The target is a polymerase/histidinol phosphatase N-terminal domain-containing protein from Archaeoglobi, possibly a single domain of it, with the sequence: MIDLHIHSNYSDGQGSVEEIARRAKERGLKAIAIVDHSIELPFGLTEKKARMREIEIENAASLYGIKIYSGIECSINAAGEIVLPDFDFDFIIASVHEFVYGQAYYERVIRCLESHDVDVLGHPFSPLFGFDGRLAEMDEKLLDVVEERGVAVELNSSHKSPQDEFLQLCRDRKIAYSIGSDAHSLSGVGEVGWSVEKAKRYMAGAKLFTP

The starting design is a 68-residue helical minibinder with the sequence: MEDEEDEDLEDVAARAIVIITMAGDGGLAEEVWDIRREAKTPEEKRRAKREIRRMRRELREEVRRERR

Structure prediction before any mutation:
Amino acid sequence: MIDLHIHSNYSDGQGSVEEIARRAKERGLKAIAIVDHSIELPFGLTEKKARMREIEIENAASLYGIKIYSGIECSINAAGEIVLPDFDFDFIIASVHEFVYGQAYYERVIRCLESHDVDVLGHPFSPLFGFDGRLAEMDEKLLDVVEERGVAVELNSSHKSPQDEFLQLCRDRKIAYSIGSDAHSLSGVGEVGWSVEKAKRYMAGAKLFTP
Amino acid sequence: MEDEEDEDLEDVAARAIVIITMAGDGGLAEEVWDIRREAKTPEEKRRAKREIRRMRRELREEVRRERR
Repeated sequence: MIDLHIHSNYSDGQGSVEEIARRAKERGLKAIAIVDHSIELPFGLTEKKARMREIEIENAASLYGIKIYSGIECSINAAGEIVLPDFDFDFIIASVHEFVYGQAYYERVIRCLESHDVDVLGHPFSPLFGFDGRLAEMDEKLLDVVEERGVAVELNSSHKSPQDEFLQLCRDRKIAYSIGSDAHSLSGVGEVGWSVEKAKRYMAGAKLFTP
Repeated sequence: MEDEEDEDLEDVAARAIVIITMAGDGGLAEEVWDIRREAKTPEEKRRAKREIRRMRRELREEVRRERR
């Protein structure tokens, strides 16, 4: 059992790295990732914070005997750009954090994935953020880019993203996938049931992303 | 669509603050932060989650209307 999308108090999450690690151990998780927001948000992870967080990650991993990956969640702007501090993260999630629909949604995501080394596309087409305007031709174009760049599609339990229609297309192409809670609370750590269910249903034979 | 009533207030508030902030409405994001901070009892937290979800949905509809 893994959870590769957890926010700490280094951005907007409730718990310290140690508290998150203790919760993960209590839940029997084998591996987790601490993935805080980047500096597109005012509370985001600066280079200095990333270095401090890394020390806490190393200590917590040793203390609880679990694997803890160091990651970052970047916000994809209208130009398809993301901001990364100068730090060697284990992996990068890029996500849309704006109300954007249809063609414009696809264009910013595709531009981002073509222009940056992104490991995971976060909560794609989030119904929680009200995604609308799905375009079949653009789904195929997006998946062409996803495959070509080696990007994993996140199955996000908090956002319940992406929709079954998109997961079916991922299944047909054996798109690599990632499992994440998107927890900001300690109680949310390891709450990946939706993601695991969808992975079993749609992602059989596809590679489960690990950093 | 049924709300995520059993989610922790911290999760509901954090996701709302992110998308509201990225929409450029710092005042509304601050209101969400205050609502989250002020809720102490389980009953207060349930009311806070409902209010925050409503605020997020209303902003989404406002954004949709502006794009038409």

The site consists mostly of target loops. Binder helix 2 runs from a polar patch around target Q14, H184 and S185 to a more hydrophobic surface that includes L41, P42, F43, H97 and F99. Binder helix 4 lies against target F99, Y101 and G130. Binding has not been measured, and all structures and effects described here come from computational prediction. Each step alters the working design, the best sequence found up to that point.

In step 1, introducing I17V in binder helix 2 is predicted to leave binding intact. Isoleucine rests against target F43, and valine, one methyl group shorter, keeps that contact, although binder E10 loses touch with target S185. The extra carbon appears dispensable here. The starting sequence remains the working design.

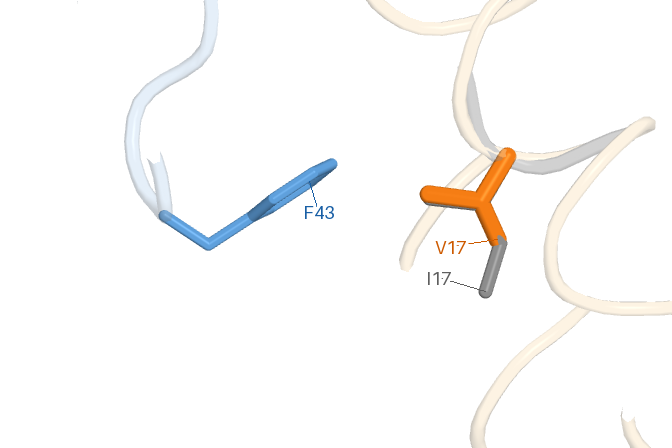
Binder substitution I17V beside target F43, with the old side chain in gray, the new one in orange and target residues in blue. In every panel, a dashed line is a polar contact in that particular model; the discussion ignores those that don't recur across predictions.

In step 2, the E7A variant shows reduced binding in the model. E7, in a binder loop, only grazes target S158, and alanine makes no steady contact. Nearby, binder D8 gains a hydrogen bond to target S185 while E10 loses its contact with that residue. These small shifts do not clearly explain the decline. The substitution is dropped.

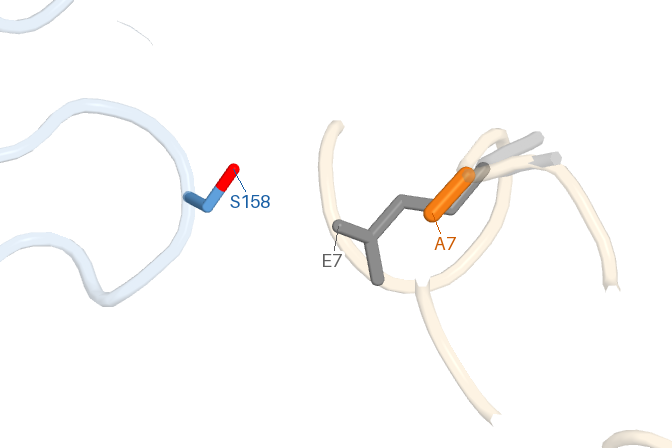
Binder substitution E7A with target S158.

In step 3, the E10D variant is predicted to be about the same as the working design in binding. Glutamate in helix 2 reaches target Q14 and S185, whereas the shorter aspartate reaches only Q14. Binder D11 stops packing against target H184, while binder R56 and R67 gain contacts with F99. The charge is preserved and the gains and losses may offset each other. E10 stays.

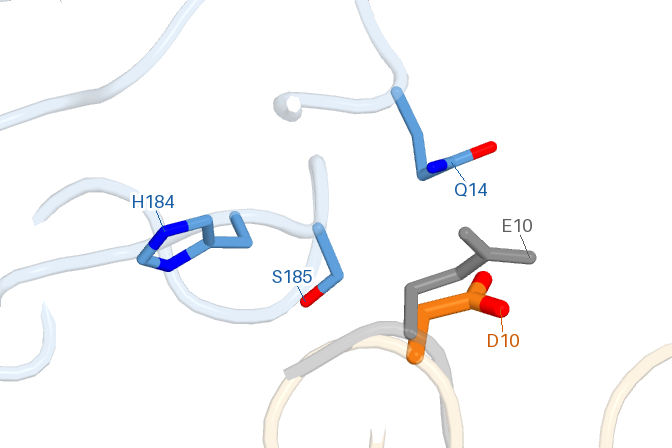
Binder substitution E10D with target Q14, H184 and S185.

In step 4, introducing A14P and R64A together is predicted to lower binding sharply. Binder A14 sits against target H184. R64, in helix 4, lies along target Y101, hydrogen-bonds to the G130 backbone and forms a salt bridge with D132. The variant cannot be placed reliably, so its contacts are unknown. Proline may distort helix 2, and alanine cannot reproduce the reach of arginine, but the two effects are not separable. Neither substitution is kept.

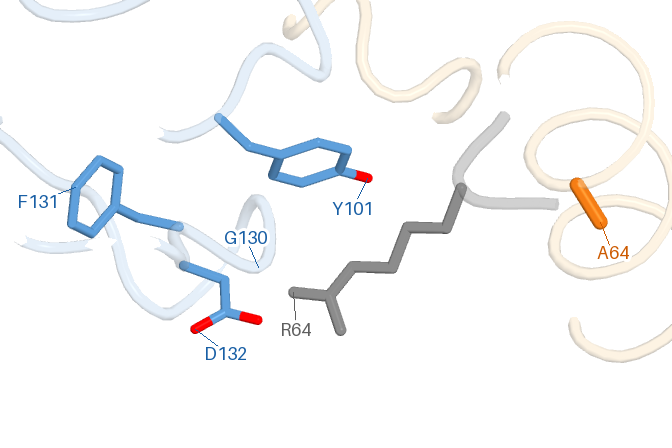
Binder substitution R64A, with the variant laid onto the earlier pose, beside target Y101, G130, F131 and D132.

In step 5, the variant carrying I19P and L59F shows greatly reduced predicted binding. Binder I19 nestles among target H97, E98, F99 and F129, and L59 meets F99 from helix 4. The model finds no dependable arrangement for the new complex. Proline would remove a well-surrounded hydrophobic side chain and a helical backbone hydrogen bond, which is a plausible cause, though the larger residue at 59 may contribute. Both are discarded.

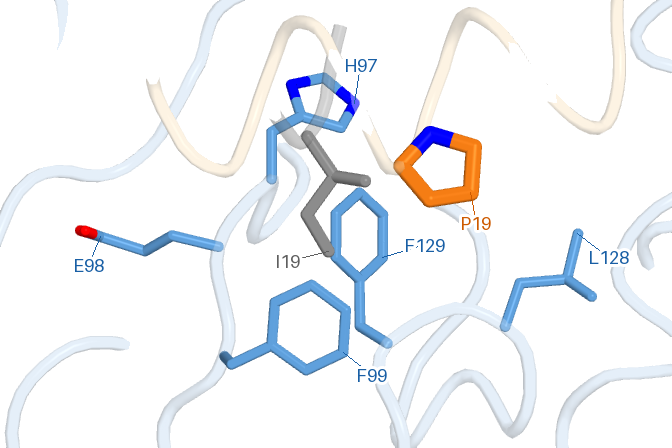
Binder substitution I19P with target H97, E98, F99, L128 and F129.

In step 6, the R64M variant is predicted to be a stronger binder than the working design. Methionine keeps the contact with target Y101 but gives up the hydrogen bond to G130 and the salt bridge with D132. Binder R60 now hydrogen-bonds to Y101 and the G130 backbone, and M1 touches target P127. A flexible nonpolar side chain seems to suit the tyrosine ring while letting the neighboring arginine take over the polar role. R64M enters the working design.

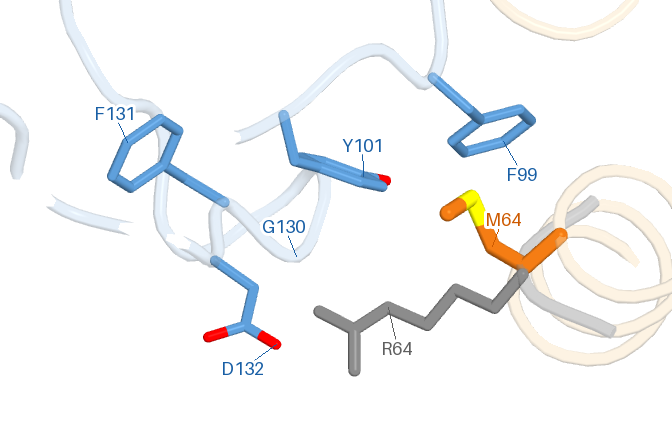
Binder substitution R64M with target F99, Y101, G130, F131 and D132.

In step 7, introducing L59F alone is expected to lower binding. Phenylalanine contacts target F99, as leucine does. New contacts appear from binder D8 to target S185, M22 to S75 and W33 to D12, but binder R60 no longer lies against Y101 and G130. The bulkier ring may shift helix 4 enough to loosen that region, at a cost the other gains do not repay. L59 is retained.

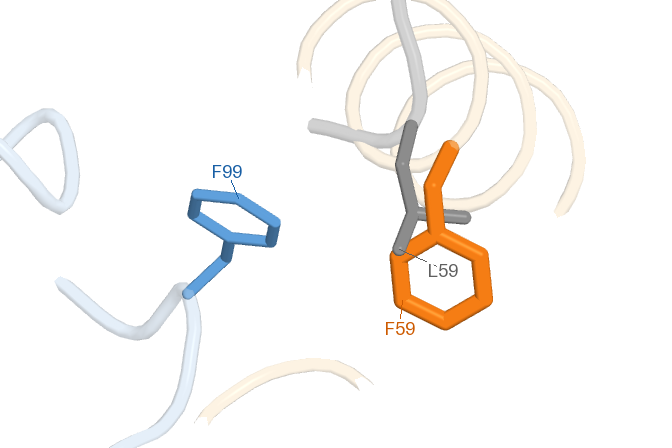
Binder substitution L59F with target F99.

In step 8, the variant carrying T21V and A23H shows improved binding in the model. Valine keeps the contacts of threonine with target L41 and P42, replacing a hydroxyl with a methyl group that should suit those nonpolar residues. Binder A23 has no steady partner, whereas histidine reaches target E98 and F99 and hydrogen-bonds to the F99 backbone. The contact between binder M1 and target P127 disappears. Either substitution could account for the gain, and both are carried forward.

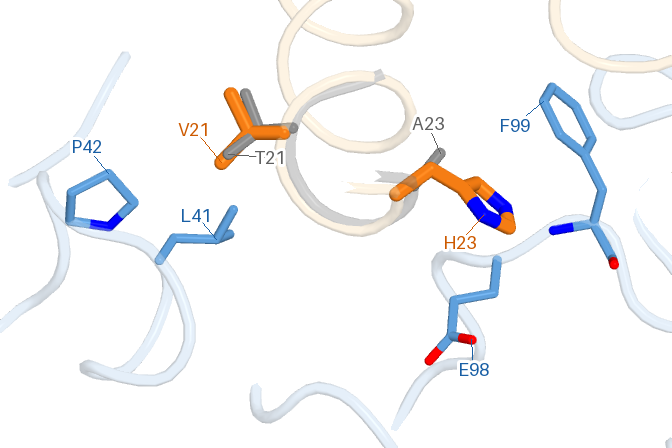
Binder substitutions T21V and A23H with target L41, P42, E98 and F99.

In step 9, the variant with D8E and V21P is predicted to be a much weaker binder than the working design. Binder D8, in the loop before helix 2, touches target S185 and hydrogen-bonds to S187, while V21 covers L41 and P42. No trustworthy complex is obtained. A longer acid could misalign the hydrogen bond and proline could disrupt the helix, but their shares are unknown. The working design is unchanged.

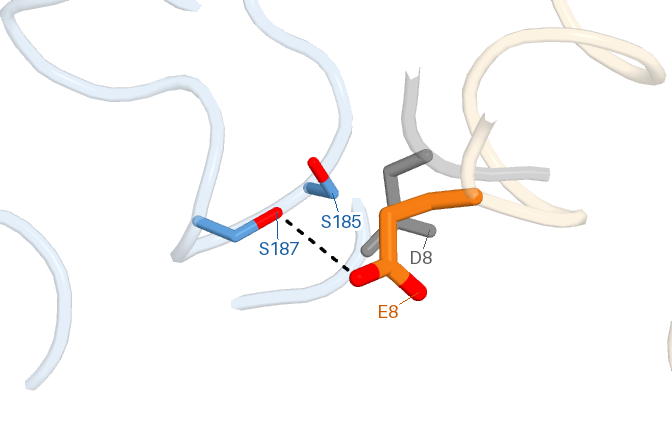
Binder substitution D8E with target S185 and S187.

In step 10, introducing M1H is predicted to leave binding intact. Neither methionine nor histidine at the binder's N-terminus holds a steady contact with the target in this background, which is consistent with a loose end that contributes little. M1 remains.

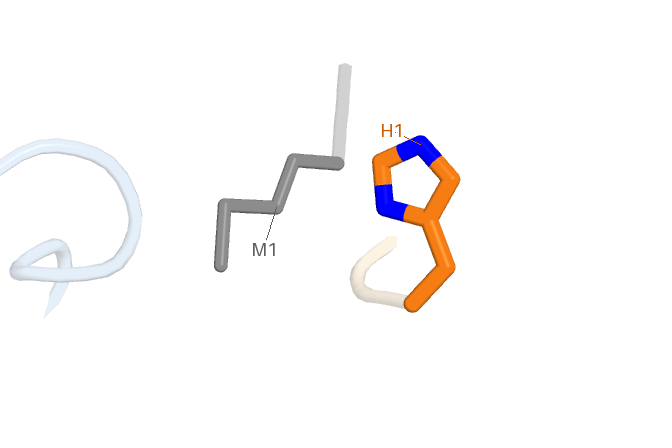
Binder substitution M1H, with the old binder laid onto the new pose and no target residue close enough to be drawn.

In step 11, the variant carrying E10Q and I17V shows improved predicted binding. At this stage binder E10 touches only target S185. Glutamine contacts Q14, H184 and S185 and hydrogen-bonds to the backbone of target D12. V17 settles against target F43, which I17 only skims in this background. Unlike glutamate or aspartate, the amide can donate a hydrogen bond and brings no negative charge near D12. Because I17V alone made little difference in step 1, E10Q is the likelier contributor, although it is not tested by itself. Both join the working design.

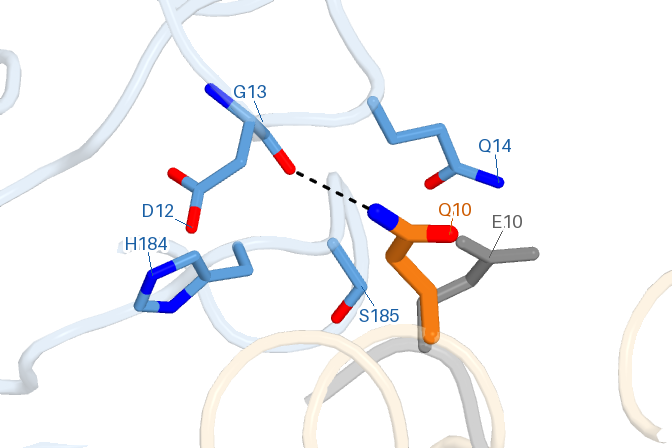
Binder substitution E10Q with target D12, G13, Q14, H184 and S185.

In step 12, the R67S variant is computed to bind about as well as the working design. R67, near the end of helix 4, makes only glancing contact with target F99 and Y101, and serine makes no steady contact. The arginine's light touch therefore appears unnecessary. The substitution is not adopted.

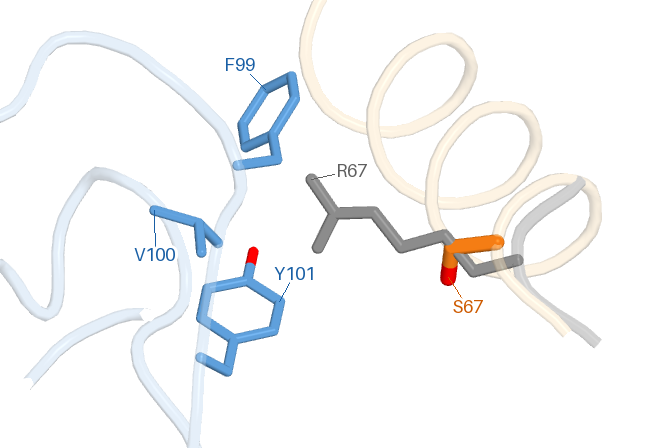
Binder substitution R67S with target F99, V100 and Y101.

In step 13, introducing A14K and R67E together is predicted to lower binding greatly. A long, charged lysine replaces the alanine against target H184, and the charge at the edge of F99 and Y101 is reversed. The model gives no reliable placement from which to read new contacts. Crowding at binder position 14 is one possibility, but the charge reversal cannot be excluded. Both are dropped.

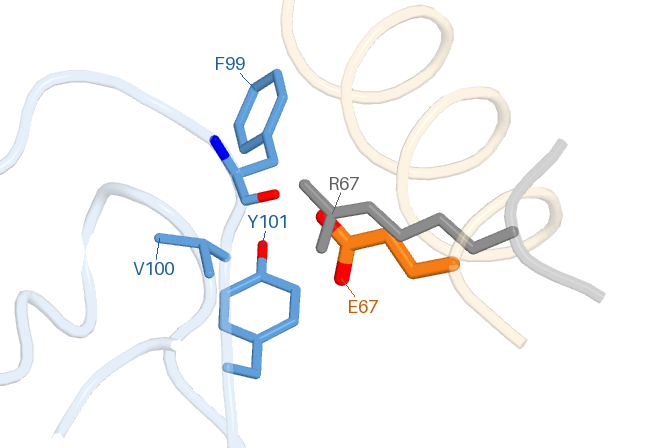
Binder substitution R67E, with the variant laid onto the earlier pose, beside target F99, V100 and Y101.

In step 14, the D3E variant shows essentially unchanged binding in the model. In the working design, D3 in helix 1 forms a salt bridge with target K160. Glutamate lies against target L128 instead, and binder R56 loses its own contact with L128. The exchange suggests that this end of the binder can settle in more than one way and that the salt bridge is not essential. D3 stays.

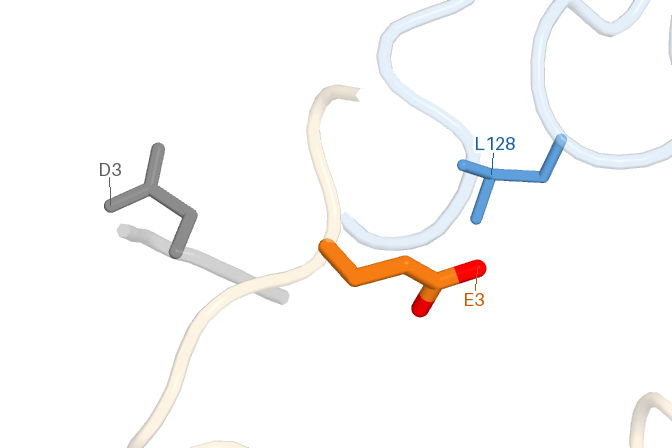
Binder substitution D3E, with the old binder laid onto the new pose, beside target L128.

In step 15, the variant with D11H and I19F is predicted to be a far weaker binder than the working design. Binder D11 hydrogen-bonds to the backbone of target H184 and S185 and to the S185 side chain, while I19 occupies the space among H97, E98, F99 and F129. The variant's position on the target is uncertain. Histidine is unlikely to reproduce the carboxylate's hydrogen bonds, and phenylalanine may be too large for its site, so either could be responsible. Neither is kept.

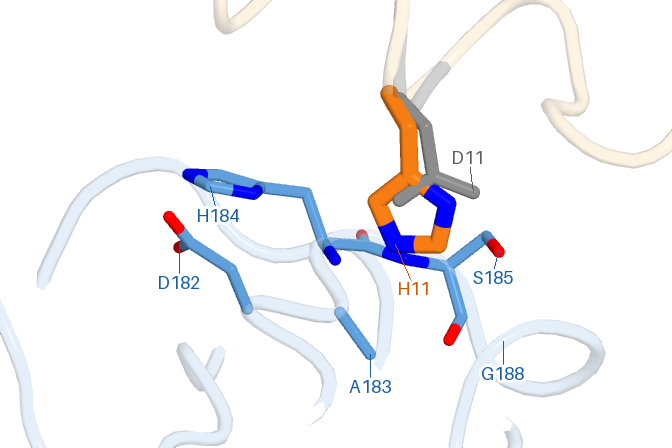
Binder substitution D11H, with the variant laid onto the earlier pose, beside target D182, A183, H184, S185 and G188.

In step 16, introducing A14V is predicted to lower binding sharply. Valine still touches target H184 and also reaches D12, yet binder D11 stops packing against H184 and R56 loses L128. The branched side chain probably holds helix 2 away from a surface that alanine fits closely, and valine is also a poorer helix former. A need for alanine would fit the paired results with proline and lysine as well. A14 is retained.

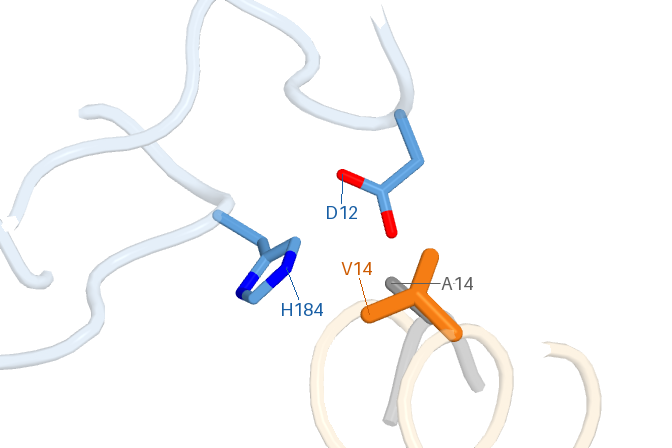
Binder substitution A14V with target D12 and H184.

In step 17, the R67I variant shows greatly reduced predicted binding. Arginine only brushes target F99 and Y101, yet with isoleucine the model cannot settle on a credible complex. Since serine is tolerated, losing the arginine is not a sufficient reason, and the contacts do not explain the result. R67 stays.

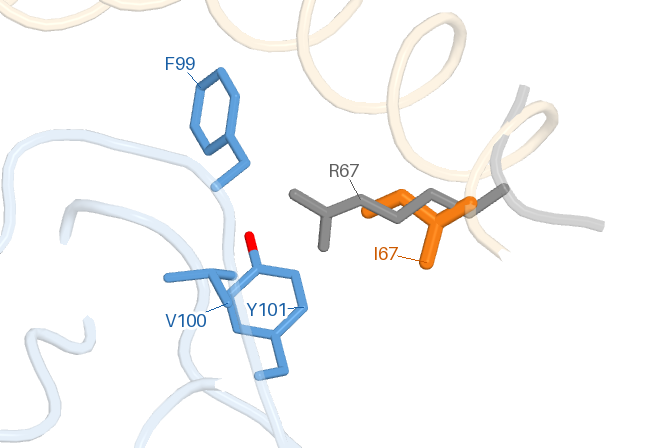
Binder substitution R67I, with the variant laid onto the earlier pose, beside target F99, V100 and Y101.

The best design overall is the one reached in step 11, carrying E10Q, I17V, T21V, A23H and R64M. It is predicted to bind far better than the starting design, and its interface is modelled with confidence. Its sequence is: MEDEEDEDLQDVAARAVVIIVMHGDGGLAEEVWDIRREAKTPEEKRRAKREIRRMRRELREEVMRERR

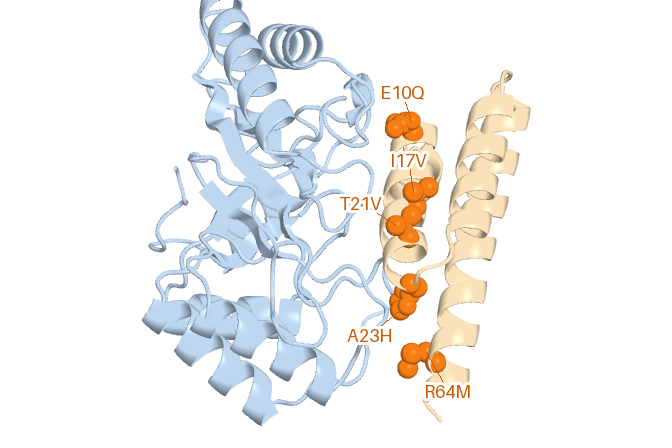
The final complex, with the target in pale blue, the binder in pale orange and the side chains that differ from the start as orange spheres.

Against this target, the predictions favor an unbroken helix 2 that is polar at one end and largely hydrophobic at the other. At the polar end, binder D8 and D11 hydrogen-bond to the target's H184 to S187 segment, glutamine at 10 reaches the D12 backbone, and R15 bonds to S158 and the D182 backbone. Position 14, against H184, is best left as alanine. Further along, V17, V18, V21 and M22 cover the surface around target L41, P42, F43 and H97, I19 sits between H97, F99 and F129, and histidine at 23 adds a hydrogen bond to the F99 backbone. On helix 4, the favored arrangement has L59 and V63 against target F99, methionine at 64 against Y101, and R60 supplying hydrogen bonds.

The predictions disfavor added bulk at binder positions 14 and 59, alanine at 7 and isoleucine at 67. Every variant with a proline in helix 2 also fares poorly, although each carries a second substitution. The salt bridges to target D132 and K160 appear dispensable, so close fit and well-placed hydrogen bonds seem to matter more here than charge pairing.